The target is a DUF4286 domain-containing protein from Cytophagales, and the sequence here may be just one domain of it. Its site is mostly a surface of beta strands, with a few loop residues alongside, and the binder is a nanobody (VHH).

Target sequence: MILYNETVSVDNTVADEWLQWMKEVHIPTVMETGFFLSNQISRLMHEVANDGTTYAVQYTCRSLDDLEEYQREHASEIDSRHDQRYQGKYVVFRSMLEVVAKDVERK

Starting nanobody: QLQLVESGGGLVQAGGSLRLSCTASGSTLNEGWFRQGPGKEREFVAVIDLQTGNIYYVDSVKGRFTISRDNAKNTLYLQMNSLKSEDTAVYYCAALSAFDISRIYWGKGTRVTVSS

Predicted complex (target, then binder):
Amino acid sequence: MILYNETVSVDNTVADEWLQWMKEVHIPTVMETGFFLSNQISRLMHEVANDGTTYAVQYTCRSLDDLEEYQREHASEIDSRHDQRYQGKYVVFRSMLEVVAKDVERK
Amino acid sequence: QLQLVESGGGLVQAGGSLRLSCTASGSTLNEGWFRQGPGKEREFVAVIDLQTGNIYYVDSVKGRFTISRDNAKNTLYLQMNSLKSEDTAVYYCAALSAFDISRIYWGKGTRVTVSS
Repeated sequence: MILYNETVSVDNTVADEWLQWMKEVHIPTVMETGFFLSNQISRLMHEVANDGTTYAVQYTCRSLDDLEEYQREHASEIDSRHDQRYQGKYVVFRSMLEVVAKDVERK
Repeated sequence: QLQLVESGGGLVQAGGSLRLSCTASGSTLNEGWFRQGPGKEREFVAVIDLQTGNIYYVDSVKGRFTISRDNAKNTLYLQMNSLKSEDTAVYYCAALSAFDISRIYWGKGTRVTVSS
């Protein structure tokens, strides 16, 4: 199982609107491709003062092969729509992590 | 904490070349160059994804700038050729730490001035 991570710094002037658009439009679009099992978006707490707010946008994928197919077939178009809307107002870095262990919350 | 130290900025005539360096104090997953020109927003210049080896450039620098890395020195480079006055900016190194993927680390920047 692969964790596909996007670390996004978003300009404070658009961060609230960006977060709403991410939750309502972008993340659902990524999930509708069928390549991801789950997602999570988290805000970096206690960030040193700057002009941006940092988020981690994370998706779980079954395999590296599936993630590579998503990247080949969908990522360019989906990422282009985000860039068209927020060009100059964000920075993103991407990484892939293998999930080697995971505990579930107990009752 | 990951620290990033840039160097290699300076004054250069149009058509000239500079090489910027950025040395990281720890392991990174992605590294890149960004710049902020006078009165402009900060813009993406070039990124290398260290997991895949993929390299990306903003269109305005394609064919003129080359990002590269010396893994033994943990140092990122930006070779800037055929410099134009619009390349005048403070250039920042940025990276995603291998130990804290929720945070982007920034250097303090190095100034590049291109004179005509």

Residues are numbered sequentially along each chain, not by an antibody scheme. Every structure and outcome here comes from computation, with nothing measured in the laboratory.

In the starting model, target Phe93 is surrounded by binder Asn30, Phe34, Val47, Ala94, Leu96 and Ile104, while nearby target Val91 meets binder Phe34, Ile104 and Trp106. The nanobody's third hypervariable loop, CDR3, also reaches target Asn5, Thr7, Leu44 and Leu97. Binder Asn30, Gln51 and Ile101 supply hydrogen bonds, and binder Glu41 forms a salt bridge with target Lys89. Each variant is compared with the working design, the best one up to that point.

## Variant 1: Leu96Tyr

Leu96Tyr is computed to be unfavorable. Binder Leu96, in CDR3, lies against target Thr7 and Phe93, and with tyrosine there the nanobody cannot be placed reliably. A larger, rigid ring with a polar tip may fit poorly where leucine sits. The working design keeps leucine.

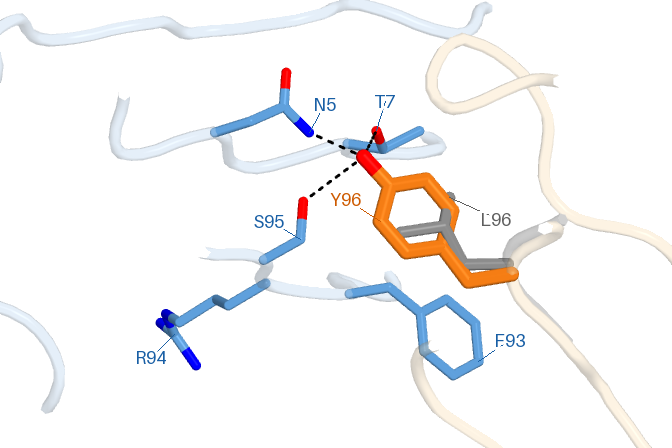
Leu96Tyr near target Thr7, Phe93 and Ser95, with the old side chain gray, the new one orange and target residues blue. In every panel, a dashed line is a polar contact in that particular model; the description keeps to bonds found in a majority of the models.

## Variant 2: Arg103Tyr

With Arg103Tyr, predicted affinity is essentially unchanged. Either binder side chain rests against Leu44, in a target loop. The contact probably depends on nonpolar surface, which both the arginine stem and the tyrosine ring offer, more than on charge. Arginine stays.

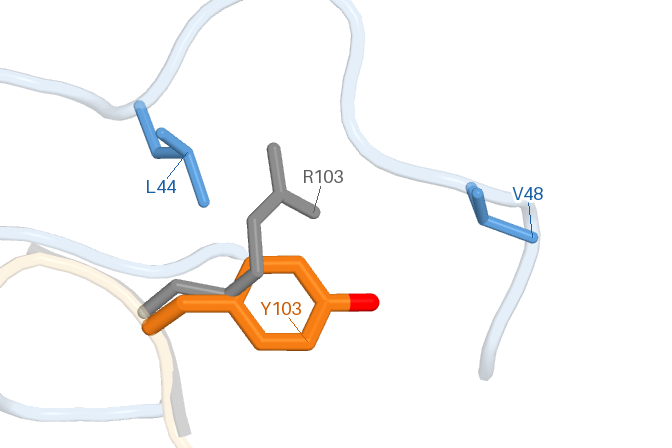
Arg103Tyr beside target Leu44 and Val48.

## Variant 3: Asn30Lys + Leu96Thr + Ile101Gln

Under Asn30Lys + Leu96Thr + Ile101Gln, the modelled interface deteriorates. Originally, binder Asn30 touches target Phe93 and hydrogen-bonds to the Arg94 backbone, binder Leu96 meets target Thr7 and Phe93, and binder Ile101 meets target Asn5 and Leu97. The variant has no dependable binding geometry. Making hydrophobic contact residues polar could be costly, but so could the new charge, and none of the three is kept.

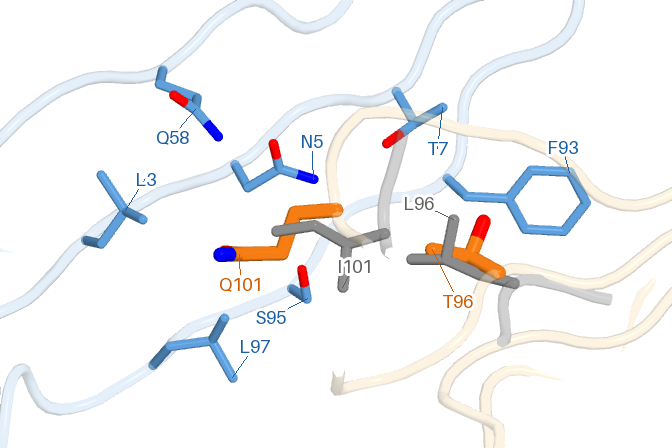
Ile101Gln and Leu96Thr among target Asn5, Thr7, Phe93 and Leu97.

## Variant 4: Ile55Thr

Ile55Thr is computed to be neutral. Binder position 55, at the end of CDR2, makes no lasting contact with the target as either residue, which probably explains why added polarity matters little here. The working design retains isoleucine.

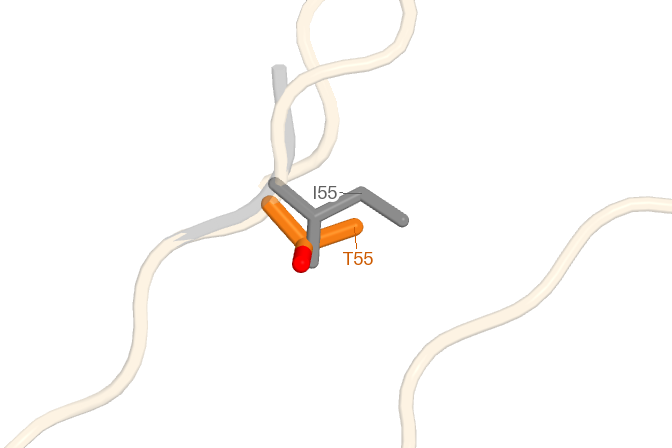
Ile55Thr, with no target residue near enough to draw.

## Variant 5: Ser102Gly

Ser102Gly leaves the modelled interface about as it was. This binder CDR3 position only grazes target Thr7, Leu44 and Thr54, before and after. The serine hydroxyl therefore seems to contribute little, and the backbone freedom of glycine brings no evident benefit. Serine remains.

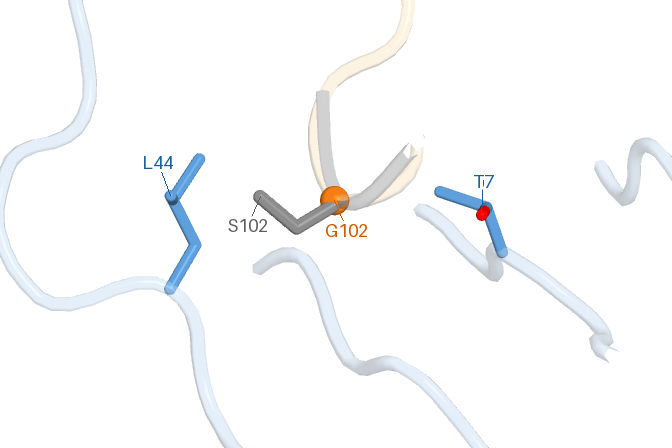
Ser102Gly next to target Thr7 and Leu44.

## Variant 6: Asn30Tyr

For Asn30Tyr, predicted affinity is lower. Binder Asn30, in CDR1, sits against target Phe93 and hydrogen-bonds to the backbone of target Arg94, whereas the tyrosine variant yields no trustworthy complex. Aromatic rings often pair well, but several binder residues already enclose this phenylalanine, so another ring may simply lack room. The replacement is dropped.

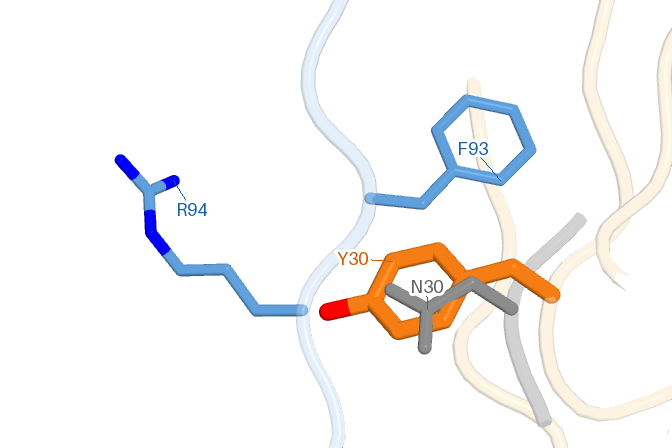
Asn30Tyr beside target Phe93 and Arg94.

## Variant 7: Phe99Ala

With Phe99Ala, the modelled interface improves. Neither side chain at this binder CDR3 position stays in touch with the target, so the contacts do not explain the gain. Removing a bulky ring might help the loop settle, though that is conjecture. Ala99 enters the working design.

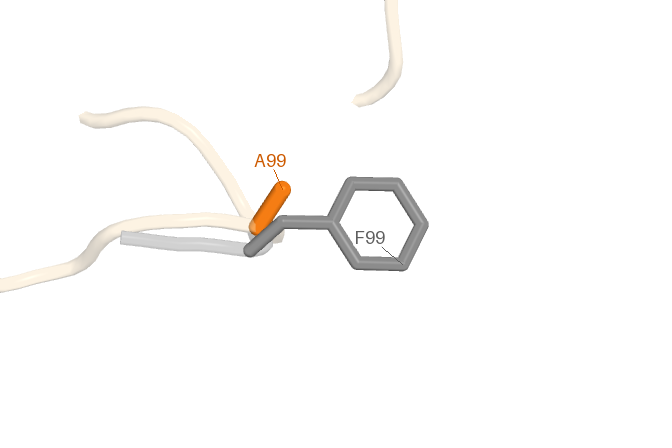
Phe99Ala, with no target residue within drawing range.

## Variant 8: Leu29Asn + Thr52Asp + Ile101Val

Leu29Asn + Thr52Asp + Ile101Val is computed to be strongly unfavorable. In the working design, binder Leu29 lies against target Ser95, and binder Thr52 brushes target Met96. Binder Ile101 contacts target Asn5 and Leu97 while its backbone hydrogen-bonds to target Thr7. The variant's placement is too uncertain to give new contacts. Lost nonpolar surface at binder positions 29 and 101 may matter, but cannot be separated from the added charge at 52. All three are discarded.

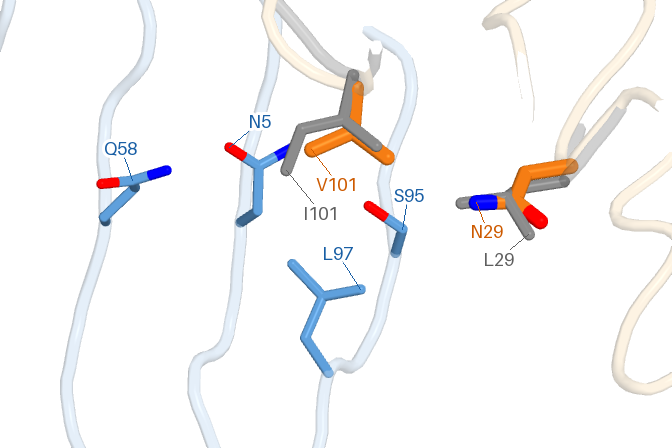
Ile101Val and Leu29Asn with target Asn5, Gln58, Ser95 and Leu97.

## Variant 9: Gln51Leu

Gln51Leu makes predicted affinity much lower. Binder Gln51, in CDR2, lies along target Ser95 and Met96 and hydrogen-bonds to the Met96 backbone; with leucine, no convincing complex emerges. Leucine is roughly as large, but its side chain cannot hydrogen-bond, which suggests that the amide's link to the target strand is important. Glutamine stays.

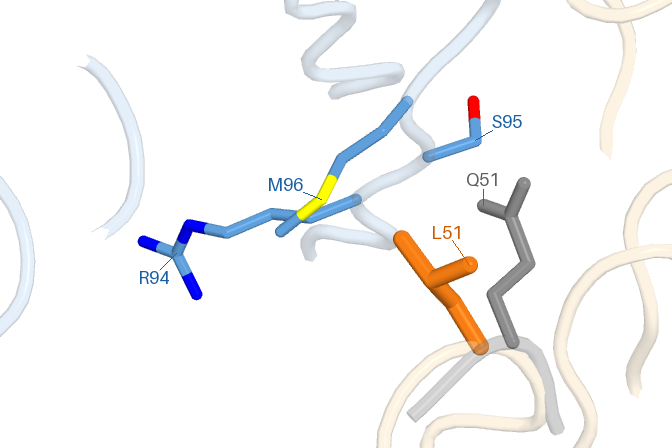
Gln51Leu alongside target Arg94, Ser95 and Met96.

## Variant 10: Asp49Tyr

Asp49Tyr is computed to be favorable. Binder Asp49, also in CDR2, makes only glancing contact with target Arg94, despite their opposite charges. Tyrosine reaches farther, lying against target Phe93 and Arg94 and hydrogen-bonding to the arginine. Close packing with a polar link appears to be worth more here than a loosely engaged charge. Tyr49 joins Ala99 in the working design.

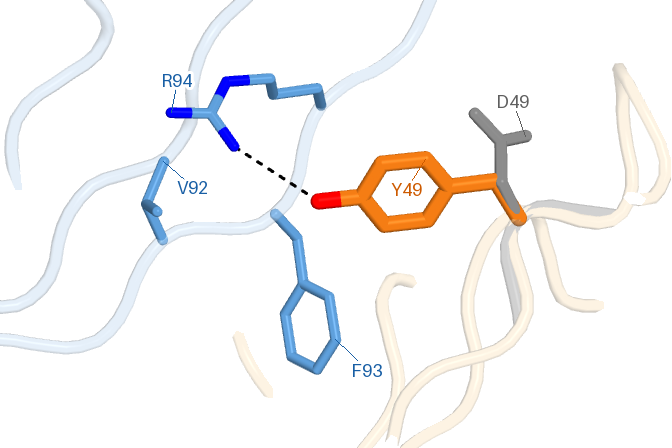
Asp49Tyr near target Val92, Phe93 and Arg94.

## Variant 11: Ala95Phe + Leu96Arg + Arg103Asn

With Ala95Phe + Leu96Arg + Arg103Asn, the modelled interface deteriorates sharply. Beforehand, binder Ala95 skims target Phe93, binder Leu96 contacts target Thr7 and Phe93, and binder Arg103 rests on target Leu44. Afterward, the nanobody has no reliable position. Burying a charge where leucine sat is a plausible cause, although the other CDR3 replacements may contribute too. None is carried forward.

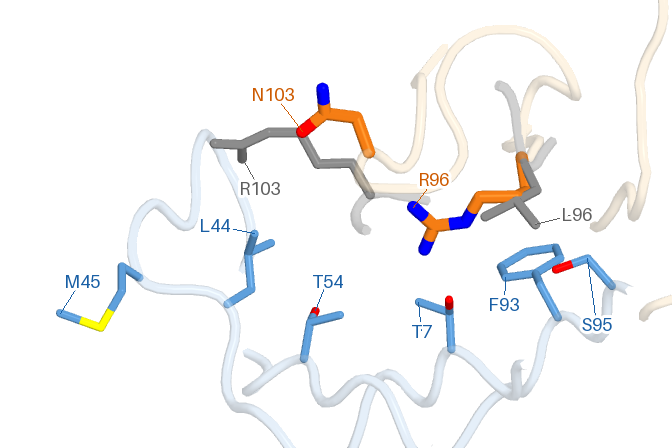
Leu96Arg and Arg103Asn among target Thr7, Leu44 and Phe93.

## Variant 12: Tyr49Asp + Ser97Gly + Ser102His

Tyr49Asp + Ser97Gly + Ser102His gives lower predicted affinity. Returning binder position 49 to aspartate trades the packing against target Phe93 and Arg94, and the hydrogen bond, for a faint touch on the arginine. Binder position 97 has no persistent contact either way. Binder His102 grazes target Asn5, Ala56 and Gln58 as well as the serine's neighbors. Given variant 10, losing tyrosine probably accounts for much of the decline. The working design is unchanged.

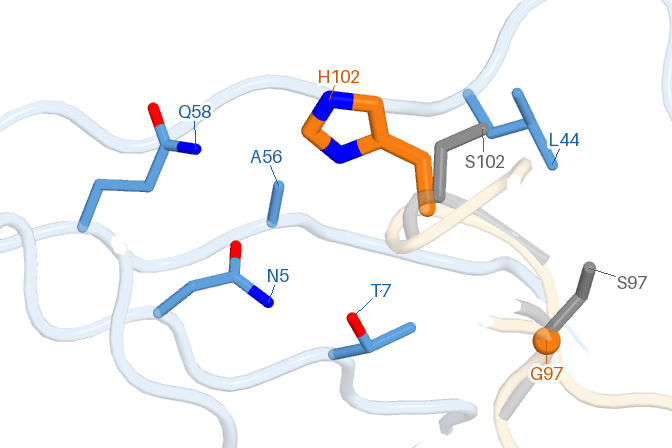
Ser102His and Ser97Gly with target Asn5, Thr7, Leu44, Ala56 and Gln58.

## Variant 13: Ile104Leu

Ile104Leu is computed to be highly unfavorable. At this binder position, late in CDR3, both isomers contact target Thr7, Val91 and Phe93, so the contact partners alone do not explain the loss. Isoleucine branches closer to the backbone than leucine, and that shape may suit the space or the local backbone conformation better. Even a conservative replacement can be costly at the center of an interface. Isoleucine is retained.

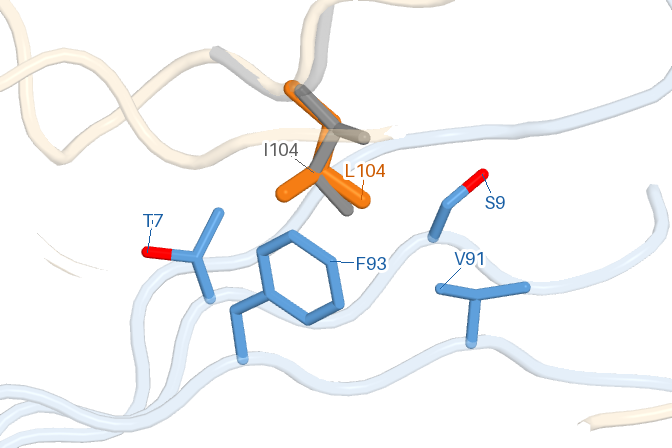
Ile104Leu facing target Thr7, Ser9, Val91 and Phe93.

## Variant 14: Asn30Ala + Val47Ile + Ala99Ser

With Asn30Ala + Val47Ile + Ala99Ser, predicted affinity is much higher. Binder Ala30 still touches target Phe93 but gives up the hydrogen bond to the backbone of target Arg94, and binder Tyr49 now bonds to that backbone. Binder Ile47 meets target Phe93 as valine did, with one more carbon, while binder position 99 remains without stable contact. Shrinking one side chain and enlarging another may refine the fit around the ring, but no replacement can be credited individually. All three enter the working design.

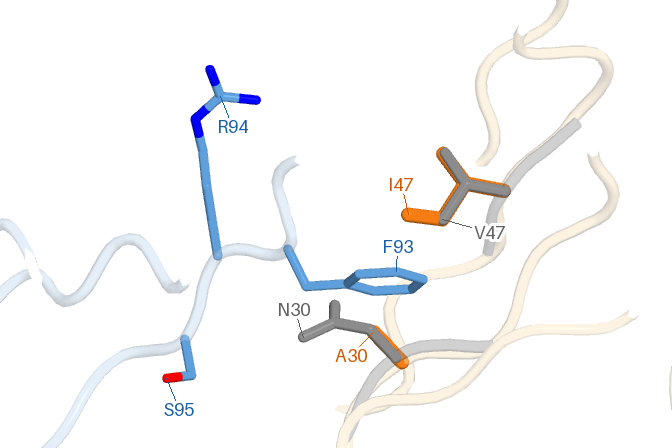
Asn30Ala and Val47Ile near target Phe93, Arg94 and Ser95.

## Variant 15: Ile47Phe + Tyr49Asp + Ser102Ile

Ile47Phe + Tyr49Asp + Ser102Ile causes the modelled interface to deteriorate severely. In the working design, binder Ile47 meets target Phe93, binder Tyr49 holds target Arg94, and binder Ser102 lightly brushes target Thr7, Leu44 and Thr54. The variant gives no credible arrangement. Aspartate has already fared worse than tyrosine at binder position 49, and the two bulkier residues might add crowding. The set is rejected.

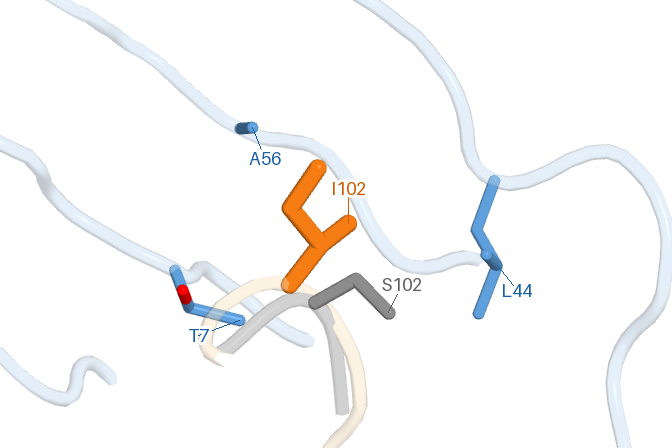
Ser102Ile beside target Thr7, Leu44 and Ala56.

## Variant 16: Ala95Lys

Under Ala95Lys, predicted affinity is far lower. Both residues at this binder position have only marginal contact with target Phe93, and the changes appear elsewhere. Binder Tyr49 loses its hydrogen bond to the backbone of target Arg94, and binder Ile104 no longer rests on target Val91. A long, charged side chain at the base of CDR3 may distort the loop or shift the whole nanobody. Alanine stays.

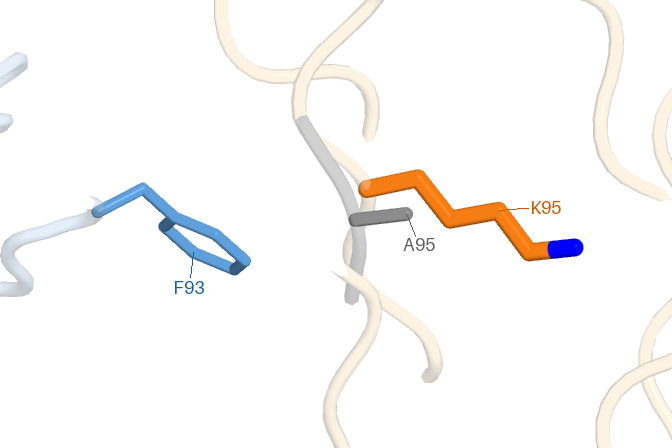
Ala95Lys near target Phe93.

## Variant 17: Gln51Ala + Ile101Pro + Ser102Phe

Gln51Ala + Ile101Pro + Ser102Phe is computed to be very unfavorable. No well-defined complex results, so any explanation rests on the old contacts. Alanine cannot reproduce the side-chain hydrogen bond from binder Gln51 to the backbone of target Met96. Proline lacks a backbone NH and restricts the loop, which could disrupt the bond between binder position 101 and target Thr7. Binder Phe102 adds bulk where serine had little contact. Their separate effects are unknown, and none is adopted.

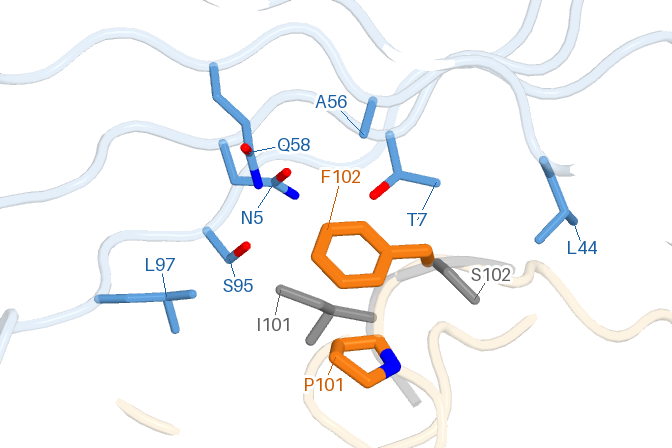
Ser102Phe and Ile101Pro among target Asn5, Thr7, Leu44 and Leu97.

## The resulting design

The best design overall is variant 14, which differs from the start by Asn30Ala + Val47Ile + Asp49Tyr + Phe99Ser. Its interface is modelled with confidence, and its predicted affinity is much higher than that of the starting nanobody.

Final sequence: QLQLVESGGGLVQAGGSLRLSCTASGSTLAEGWFRQGPGKEREFVAIIYLQTGNIYYVDSVKGRFTISRDNAKNTLYLQMNSLKSEDTAVYYCAALSASDISRIYWGKGTRVTVSS

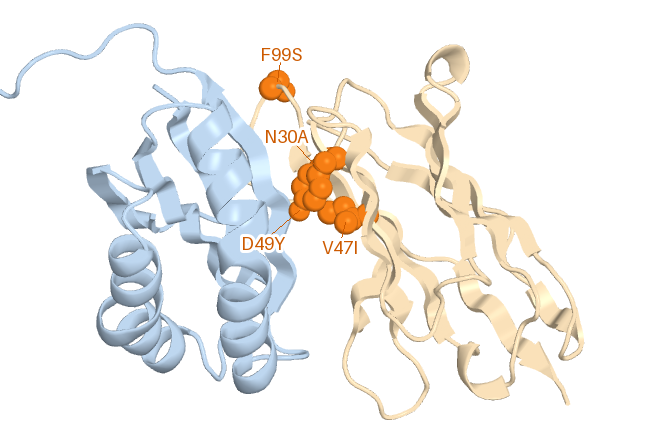
The final complex, with the target pale blue, the binder pale orange and side chains that differ from the start as orange spheres.

## What this target wants

The predictions favor a closely fitted, nonpolar surface around target Phe93, Val91 and Thr7, supplied by binder Ala30, Phe34, Ile47, Ala94, Leu96, Ile104 and Trp106. Shape appears to matter as well as hydrophobicity: the binder does better with isoleucine than leucine at 104, and with leucine than tyrosine at 96. Small Ala30 and aliphatic Ile47 are supported only as a set with Ser99.

Around this core, the models favor hydrogen bonds to the target's strands. Binder Tyr49 and Gln51 reach the backbones of target Arg94 and Met96, respectively, and the backbone of binder Ile101 bonds to target Thr7 while its side chain covers target Asn5 and Leu97. The salt bridge from binder Glu41 to target Lys89 persists, although its value is untested, as is that of binder Phe34, Ala94 and Trp106.

Binder positions 55, 102 and 103 each tolerate the one replacement tried alone, and 99 does better with alanine than phenylalanine. The predictions argue against tyrosine at binder positions 30 or 96, a return to aspartate at 49, loss of the amide at 51, altered branching at 104, and a long, charged side chain in place of Ala95.